Client: The target is the paired amphipathic helix protein Sin3a from Mucorales.

Target sequence: MDITEEHTKVIKQKDALTFLDDVRSEFPDDNNKVYQEFIAIMVDFRTKEIGTKQVLERTMQLFMGHHSLIQNFLQFLPPGHVLQKPKDLHDSTCIEITTPSGDLIIVDSTRGIVE

Starting nanobody: QVQLVESGGGLVQPGGSLRLSCAASGISIRGRWVGWYRQAPGKQRELVARSEPDGRTEYADSVKGRFTISRDNDKSTVYLQMNSLKPEDTAVYYCNILERKRGTNIMTASWGQGTQVTVSS

Folding the sequences together gives this model.
Amino acid sequence: MDITEEHTKVIKQKDALTFLDDVRSEFPDDNNKVYQEFIAIMVDFRTKEIGTKQVLERTMQLFMGHHSLIQNFLQFLPPGHVLQKPKDLHDSTCIEITTPSGDLIIVDSTRGIVE
Amino acid sequence: QVQLVESGGGLVQPGGSLRLSCAASGISIRGRWVGWYRQAPGKQRELVARSEPDGRTEYADSVKGRFTISRDNDKSTVYLQMNSLKPEDTAVYYCNILERKRGTNIMTASWGQGTQVTVSS
Repeated sequence: MDITEEHTKVIKQKDALTFLDDVRSEFPDDNNKVYQEFIAIMVDFRTKEIGTKQVLERTMQLFMGHHSLIQNFLQFLPPGHVLQKPKDLHDSTCIEITTPSGDLIIVDSTRGIVE
Repeated sequence: QVQLVESGGGLVQPGGSLRLSCAASGISIRGRWVGWYRQAPGKQRELVARSEPDGRTEYADSVKGRFTISRDNDKSTVYLQMNSLKPEDTAVYYCNILERKRGTNIMTASWGQGTQVTVSS
């Protein structure tokens, strides 16, 4: 029982560290600018300066155009978020998120900013 | 203020047809994703059909070939033609319009109040 909880905690820590490495690898030529901003977002969340909605908004903007990074980050959403990706819907790169409050948020992981 | 008003629901026999309309005010549907979702009692809201600004349409597998989404950008109205209705199609149908948050890749939905579709003999 205690071993199972410790093993699960180690796996979660490893997954989070792997994701941080992915962020650095995805932006190798920006002098760690994106990585540092991501850390700042996470610190703001940990200190309760922002909530999950603001984390999502800032992080999705930060990783815009980086589909796999966005998809991997969305796996860390708090319980109660339902993540749906239409499997048979054309070439859509949109990911649907239903929040615990019932709101629908859609993330376009590959398209640029709409003018 | 964005408002979406669905209409056209009702009671229909299996095999029948209904046409749903969704009138948008306070926002143009031009250049935006619009769609129809449905929710049966005790179930999650599910996507039925989506119309993208570039003319693409997307359908749930369970309705392909029976339902058709269309839009009239000039009237700010979205339609769902439902043919060959089955009892399993019984649900509250909601339209939505997605708004992109400026400078981001995030879109959030505005929803109507829904219109009931009941398919039973």

Consultant: All the structures and binding effects we discuss are computed, not measured.

Client: Numbering sequentially along each chain, the first step puts tryptophan in place of the binder's Tyr59, in CDR2, and tyrosine in place of Thr108, in CDR3. Does that cost us any binding?

Consultant: The starting design has no reliable pose, so the old contacts are unknown. The pair gains predicted binding and becomes the baseline. Tyr108 lies against the target's Lys53, Glu57 and Ile105 and hydrogen-bonds to Glu57, while Trp59 makes no lasting contact. That suggests the tyrosine matters more, though the substitutions came together.

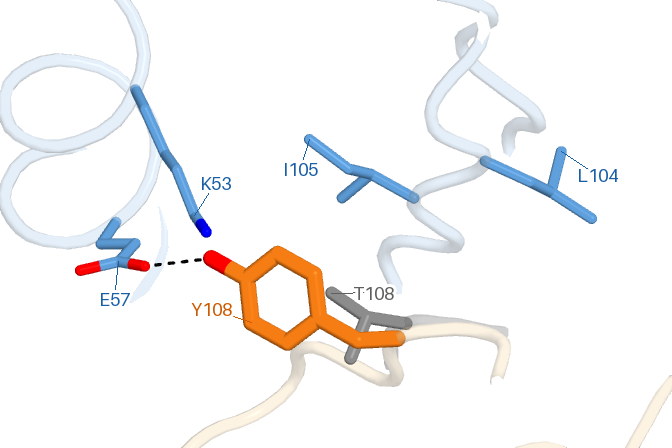
Tyrosine in place of Thr108, with the old side chain gray, the new one orange, and target residues Lys53, Glu57, Leu104 and Ile105 blue. Throughout, dashed lines are the polar contacts of just the one model drawn; the text follows the consensus of the predictions, so the two can differ.

Client: Is binding diminished with serine in place of Glu58, in CDR2?

Consultant: Glu58 rests against the target's Lys87. Predicted binding is undiminished but about level, so the baseline stays. Serine only grazes the target's His90, suggesting that the glutamate's contact is dispensable here.

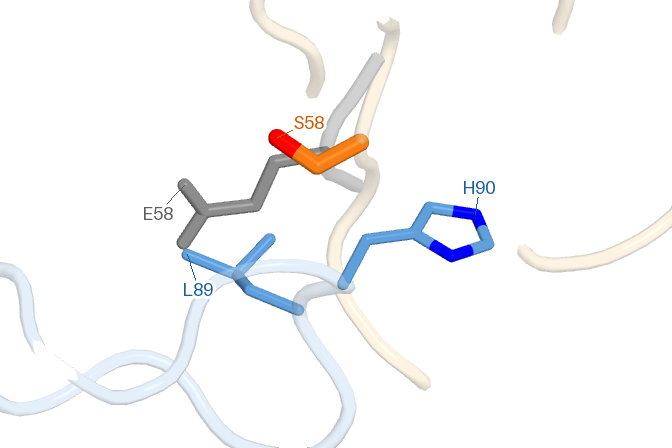
Serine in place of Glu58 near target Leu89 and His90, with the old binder overlaid on the new pose.

Client: How does lysine in place of Asp54, also in CDR2, affect recognition?

Consultant: Asp54 just brushes the target's His90. Modelled recognition looks essentially the same, and we keep the baseline. Lysine finds no steady partner, so this position is probably too peripheral for a charge reversal to matter.

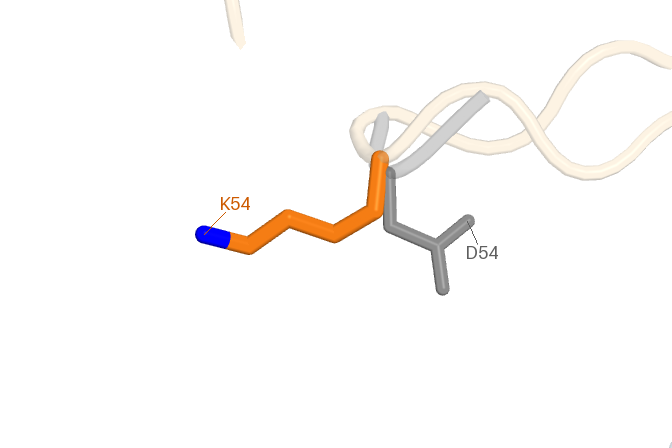
Lysine in place of Asp54, with the old binder overlaid on the new pose and no target residue close enough to draw.

Client: Does alanine in place of Lys101, in CDR3, cost us anything?

Consultant: Lys101 lies along the target's Glu57 and forms a salt bridge with it. Yes, a great deal of predicted binding is lost, and the substitution is dropped. The variant has no reliable pose at all. Alanine has neither reach nor charge, so the lysine probably anchors the loop to that helix.

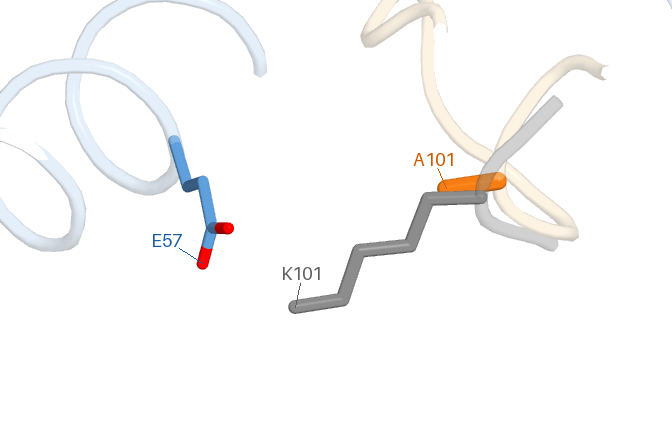
Alanine in place of Lys101 near target Glu57, with the variant overlaid on the earlier pose.

Client: Is binding diminished with leucine in place of Tyr108?

Consultant: That tyrosine touches the target's Lys53, Glu57 and Ile105. Yes, predicted binding is diminished, so tyrosine stays. Leucine retains only Ile105, although the binder's Trp33 picks up the target's Ile106. The site seems to need a ring to span helix and strand, and a hydroxyl to bond with Glu57.

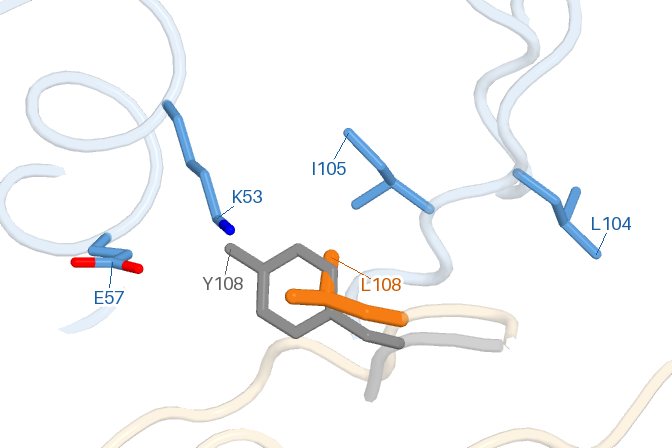
Leucine in place of Tyr108, with target Lys53, Glu57, Leu104 and Ile105.

Client: Help me understand the effect of tryptophan in place of Asn105, in CDR3.

Consultant: Asn105 contacts the target's Met60, Met64 and Asp108, hydrogen-bonding to the Asp108 backbone through both its own backbone and its side chain. Predicted recognition suffers, and the baseline stands. Tryptophan keeps the backbone bond and reaches further, to the target's Phe63, Ile70, Ser109 and Gly112, but loses the side-chain bond. The ring may fit awkwardly; more contact need not mean a better design.

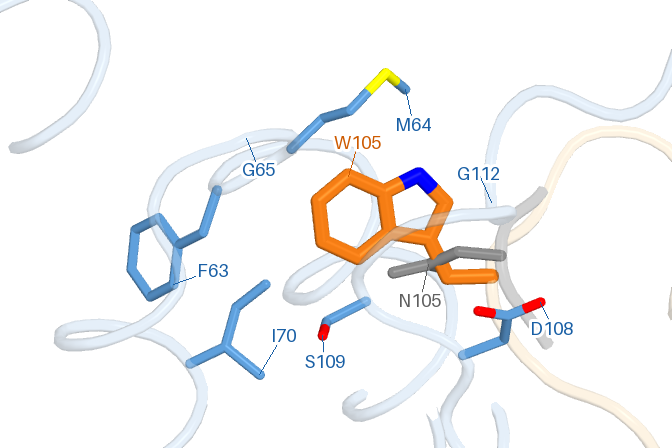
Tryptophan in place of Asn105, with target residues including Phe63, Met64, Ile70 and Asp108.

Client: Does proline in place of that same Asn105 cost us binding?

Consultant: No, it gains predicted binding and gives us a new baseline. Proline sits against the target's Met60 and Val107 and preserves the backbone bond to Asp108, so asparagine's side-chain bond is not essential. A compact nonpolar ring likely suits these neighbours, and may stiffen the loop in a useful shape.

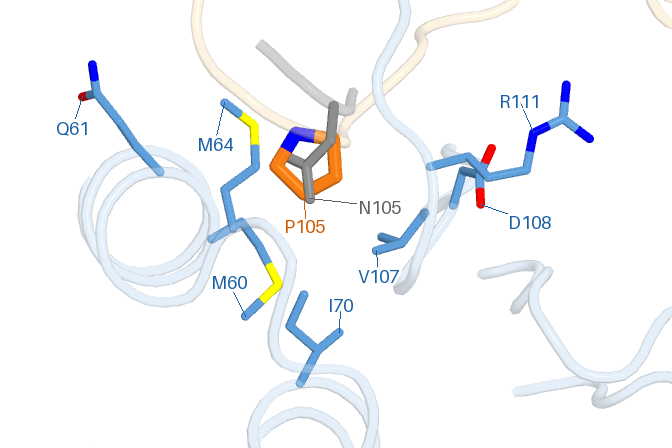
Proline in place of Asn105, with target residues including Met60, Val107 and Asp108.

Client: Is binding diminished with leucine in place of Glu58 and asparagine in place of Pro105?

Consultant: Glu58 now skims the target's Pro86, and Pro105 has the contacts just described. Yes, predicted binding is diminished, and neither substitution is kept. Leucine meets the target's Asp88, while asparagine hydrogen-bonds to the backbone of the target's Met60 and Asp108 but gives up Val107. Losing proline's rigidity could explain it, but this step cannot separate the two effects.

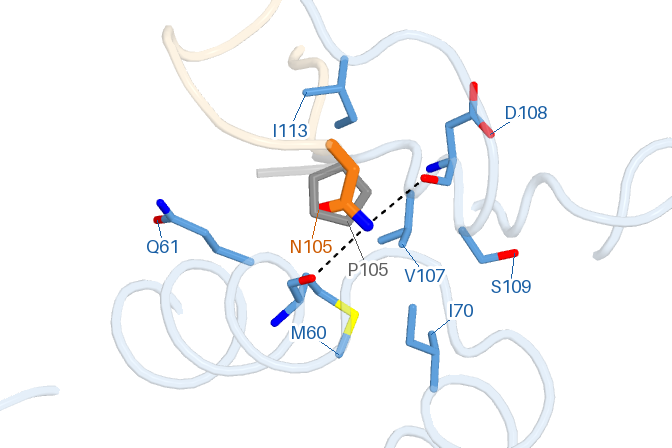
Asparagine in place of Pro105, with target residues including Met60, Val107, Asp108 and Ile113.

Client: What happens to recognition with methionine in place of Glu52, in CDR2?

Consultant: Glu52 forms a salt bridge with the target's Arg111. Predicted recognition improves, and this becomes the baseline. Methionine has no consistent contact at this stage, so the contacts do not explain the gain. One possibility is that removing a negative charge helps near the target's acidic Asp91.

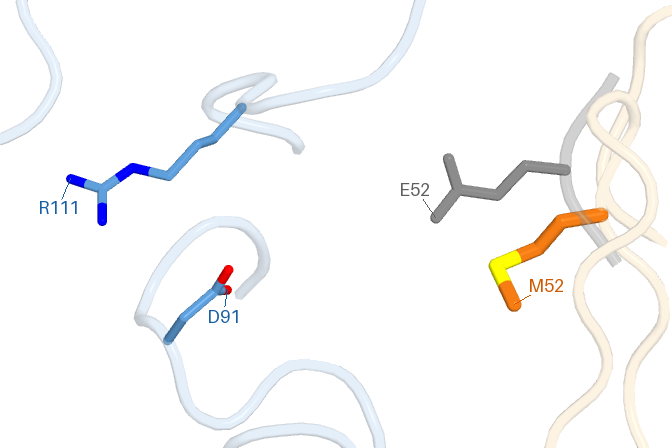
Methionine in place of Glu52, with target Asp91 and Arg111.

Client: Do we lose anything with methionine in place of Arg50, in CDR2, and phenylalanine in place of Gly103, in CDR3?

Consultant: Arg50 makes a salt bridge with the target's Glu96, and Gly103 lightly touches its Gln61 and Met64. Yes, predicted binding falls sharply, and we discard both. Methionine merely brushes the target's Ile106, phenylalanine leans on Gln61, and the binder's Trp33 loses Ile106. The missing salt bridge, the loss of glycine's flexibility, or both could be responsible.

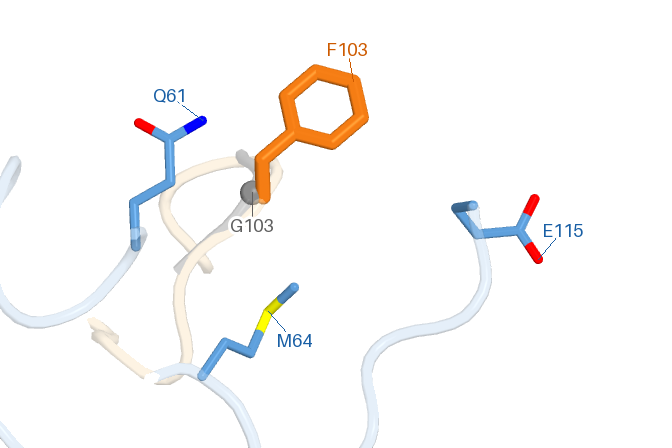
Phenylalanine in place of Gly103, with target Gln61, Met64 and Glu115.

Client: Is binding diminished with leucine in place of Met107 and glutamate in place of Tyr108, both in CDR3?

Consultant: Met107 rests on the target's Ile106 and pairs with it backbone to backbone; Tyr108 still contacts Lys53, Glu57 and Ile105. Yes, predicted binding is greatly diminished, so the baseline holds. Leucine reproduces methionine's contacts. Glutamate makes a salt bridge with the target's Lys53, but loses Ile105 and puts negative charge beside Glu57. That makes it the likelier culprit, though it is not tested alone.

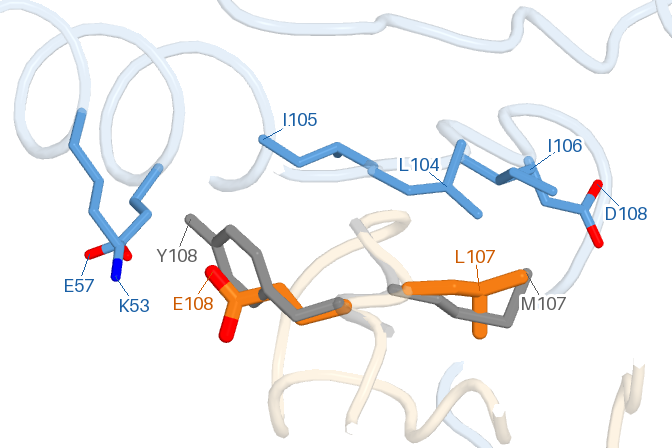
Leucine in place of Met107 and glutamate in place of Tyr108, with target residues including Lys53, Glu57, Ile105 and Ile106.

Client: How is recognition affected by serine in place of Thr104, in CDR3?

Consultant: Thr104 sits against the target's Gln61. Modelled recognition suffers badly, and threonine stays. Serine hardly reaches Gln61, and the binder's Lys101 and Pro105 lose their close fit to the target's Glu57 and Val107, respectively. Only a methyl group is gone, so threonine's branching probably helps seat the whole loop.

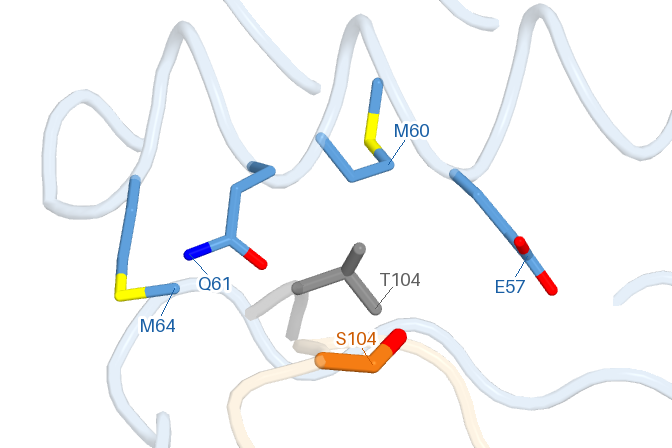
Serine in place of Thr104, with target Glu57, Met60, Gln61 and Met64.

Client: Does asparagine in place of Pro105, on its own, cost us binding?

Consultant: Pro105 touches the target's Met60 and Val107 and has its backbone bond to Asp108. Yes, the predicted loss is large, and we keep proline. Asparagine retains that bond and adds another to Asp108, but leaves both hydrophobic residues, while the binder's Thr104 comes off the target's Gln61. Nonpolar fit and loop shape seem to outweigh an extra hydrogen bond.

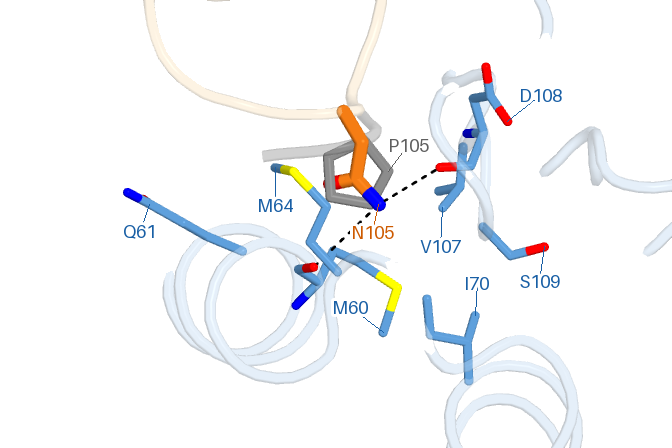
Asparagine in place of Pro105, with target residues including Met60, Gln61, Val107 and Asp108.

Client: Is binding diminished with serine in place of Glu58 on the present baseline?

Consultant: Glu58 now contacts the target's Pro86 and Lys87, hydrogen-bonding to the Lys87 backbone. No, predicted binding is enhanced, and serine joins the baseline. It hydrogen-bonds to the target's Asp88, which also gains contact with the binder's Leu47 and a salt bridge with Arg50. A small neutral residue probably lets that aspartate approach. The same substitution made little difference earlier, so its value appears to depend on the surrounding sequence.

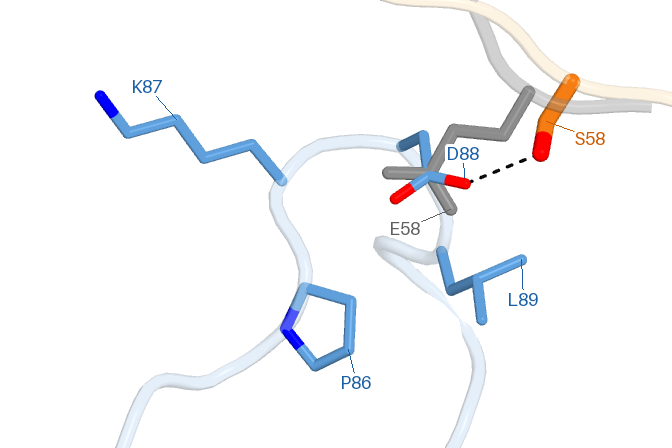
Serine in place of Glu58, with target Pro86, Lys87, Asp88 and Leu89.

Client: What is the effect of phenylalanine in place of Leu98 and threonine in place of Arg102, both in CDR3?

Consultant: Leu98 touches the target's Ile106, while Arg102 has no regular partner. Predicted recognition looks essentially the same, so the baseline is unchanged. Phenylalanine covers the target's Leu104 as well as Ile106, and threonine stays free. Both positions seem tolerant, unless their effects cancel.

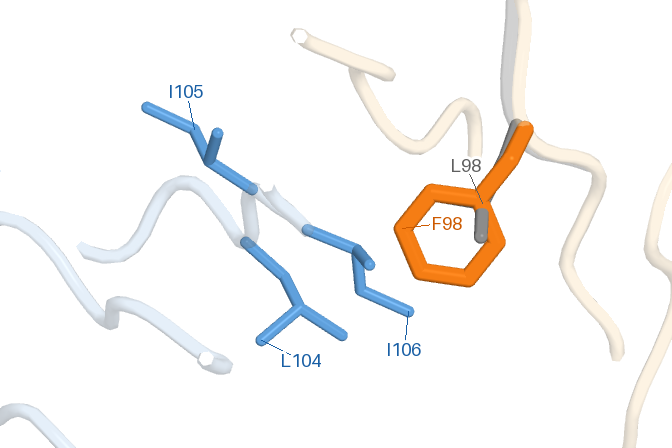
Phenylalanine in place of Leu98, with target Leu104, Ile105 and Ile106.

Client: Does phenylalanine in place of Arg50 cost us anything?

Consultant: Arg50 lies against the target's Asp88 and Leu89 and forms salt bridges with Asp88 and Glu96. Yes, much predicted binding is lost, and arginine stays. Phenylalanine reaches only the target's Ile106. The binder's Ser58 also loses its hydrogen bond to Asp88, and Lys101 its salt bridge to Glu57. A positive charge between the target's two acids apparently helps hold the wider interface in position.

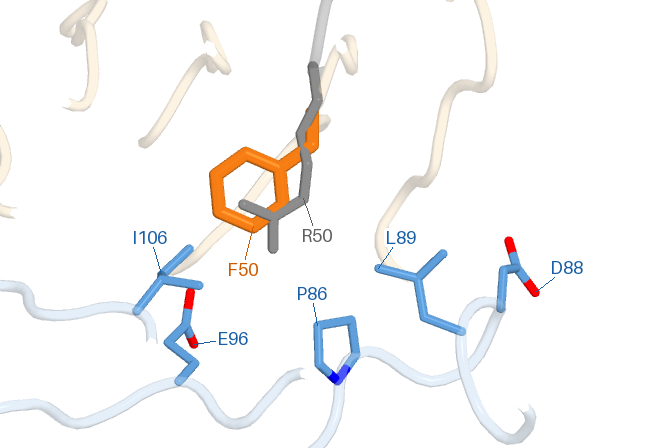
Phenylalanine in place of Arg50, with target residues including Asp88, Leu89, Glu96 and Ile106.

Client: Is binding diminished with leucine in place of Gly103 and proline in place of Thr104?

Consultant: Gly103 grazes the target's Gln61 and Met64, and Thr104 rests on Gln61. Yes, predicted binding is severely diminished, and neither is adopted. Leucine scarcely touches Met64, while proline meets Met60 and Gln61. The binder's Arg50 and Lys101 both fit less closely against their partners. The loop may be distorted, though neither substitution can be singled out.

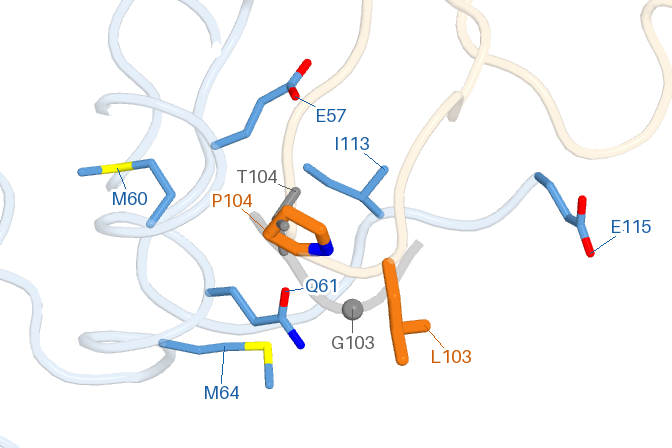
Leucine in place of Gly103 and proline in place of Thr104, with target residues including Met60, Gln61 and Met64.

Client: Which design comes out best overall?

Consultant: The one carrying Met52, Ser58, Trp59, Pro105 and Tyr108. Its predicted binding is far better than the starting design's, and its interface is confidently modelled.

Final sequence: QVQLVESGGGLVQPGGSLRLSCAASGISIRGRWVGWYRQAPGKQRELVARSMPDGRTSWADSVKGRFTISRDNDKSTVYLQMNSLKPEDTAVYYCNILERKRGTPIMYASWGQGTQVTVSS

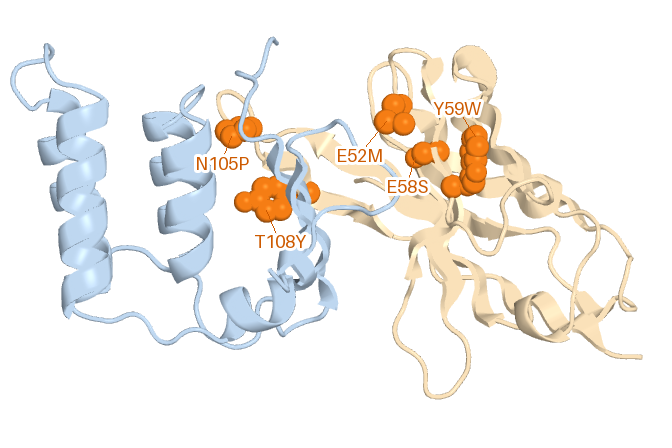
The final complex, with the target pale blue, the binder pale orange, and side chains that differ from the start as orange spheres.

Client: What does this target want from a binder?

Consultant: The predictions favor positive charges facing its acids: the binder's Lys101 at Glu57, and Arg50 between Asp88 and Glu96, helped by a small neutral hydrogen-bonding residue at 58. They also favor tyrosine at binder position 108, threonine at 104 and proline at 105, fitted along the target's helix from Lys53 to Gln61.

In the model, the binder's Pro105, Met107 and Ala109 pair backbones with the target's strand at Asp108, Ile106 and Leu104. Hydrophobic side chains complete the interface: the binder's Trp33, Leu98 and Met107 cover the target's Ile106, its Trp111 covers Leu104, and its Met52 now reaches Leu89. The binder's own Ile106 sits against the target's Leu56, Glu57 and Met60.

The predictions argue against removing either positive anchor, placing an acid beside the target's Glu57, trimming the binder's Thr104, or putting tryptophan or asparagine at its position 105. Glycine is the cautious choice at binder position 103, although its bulkier replacements appear only alongside other substitutions.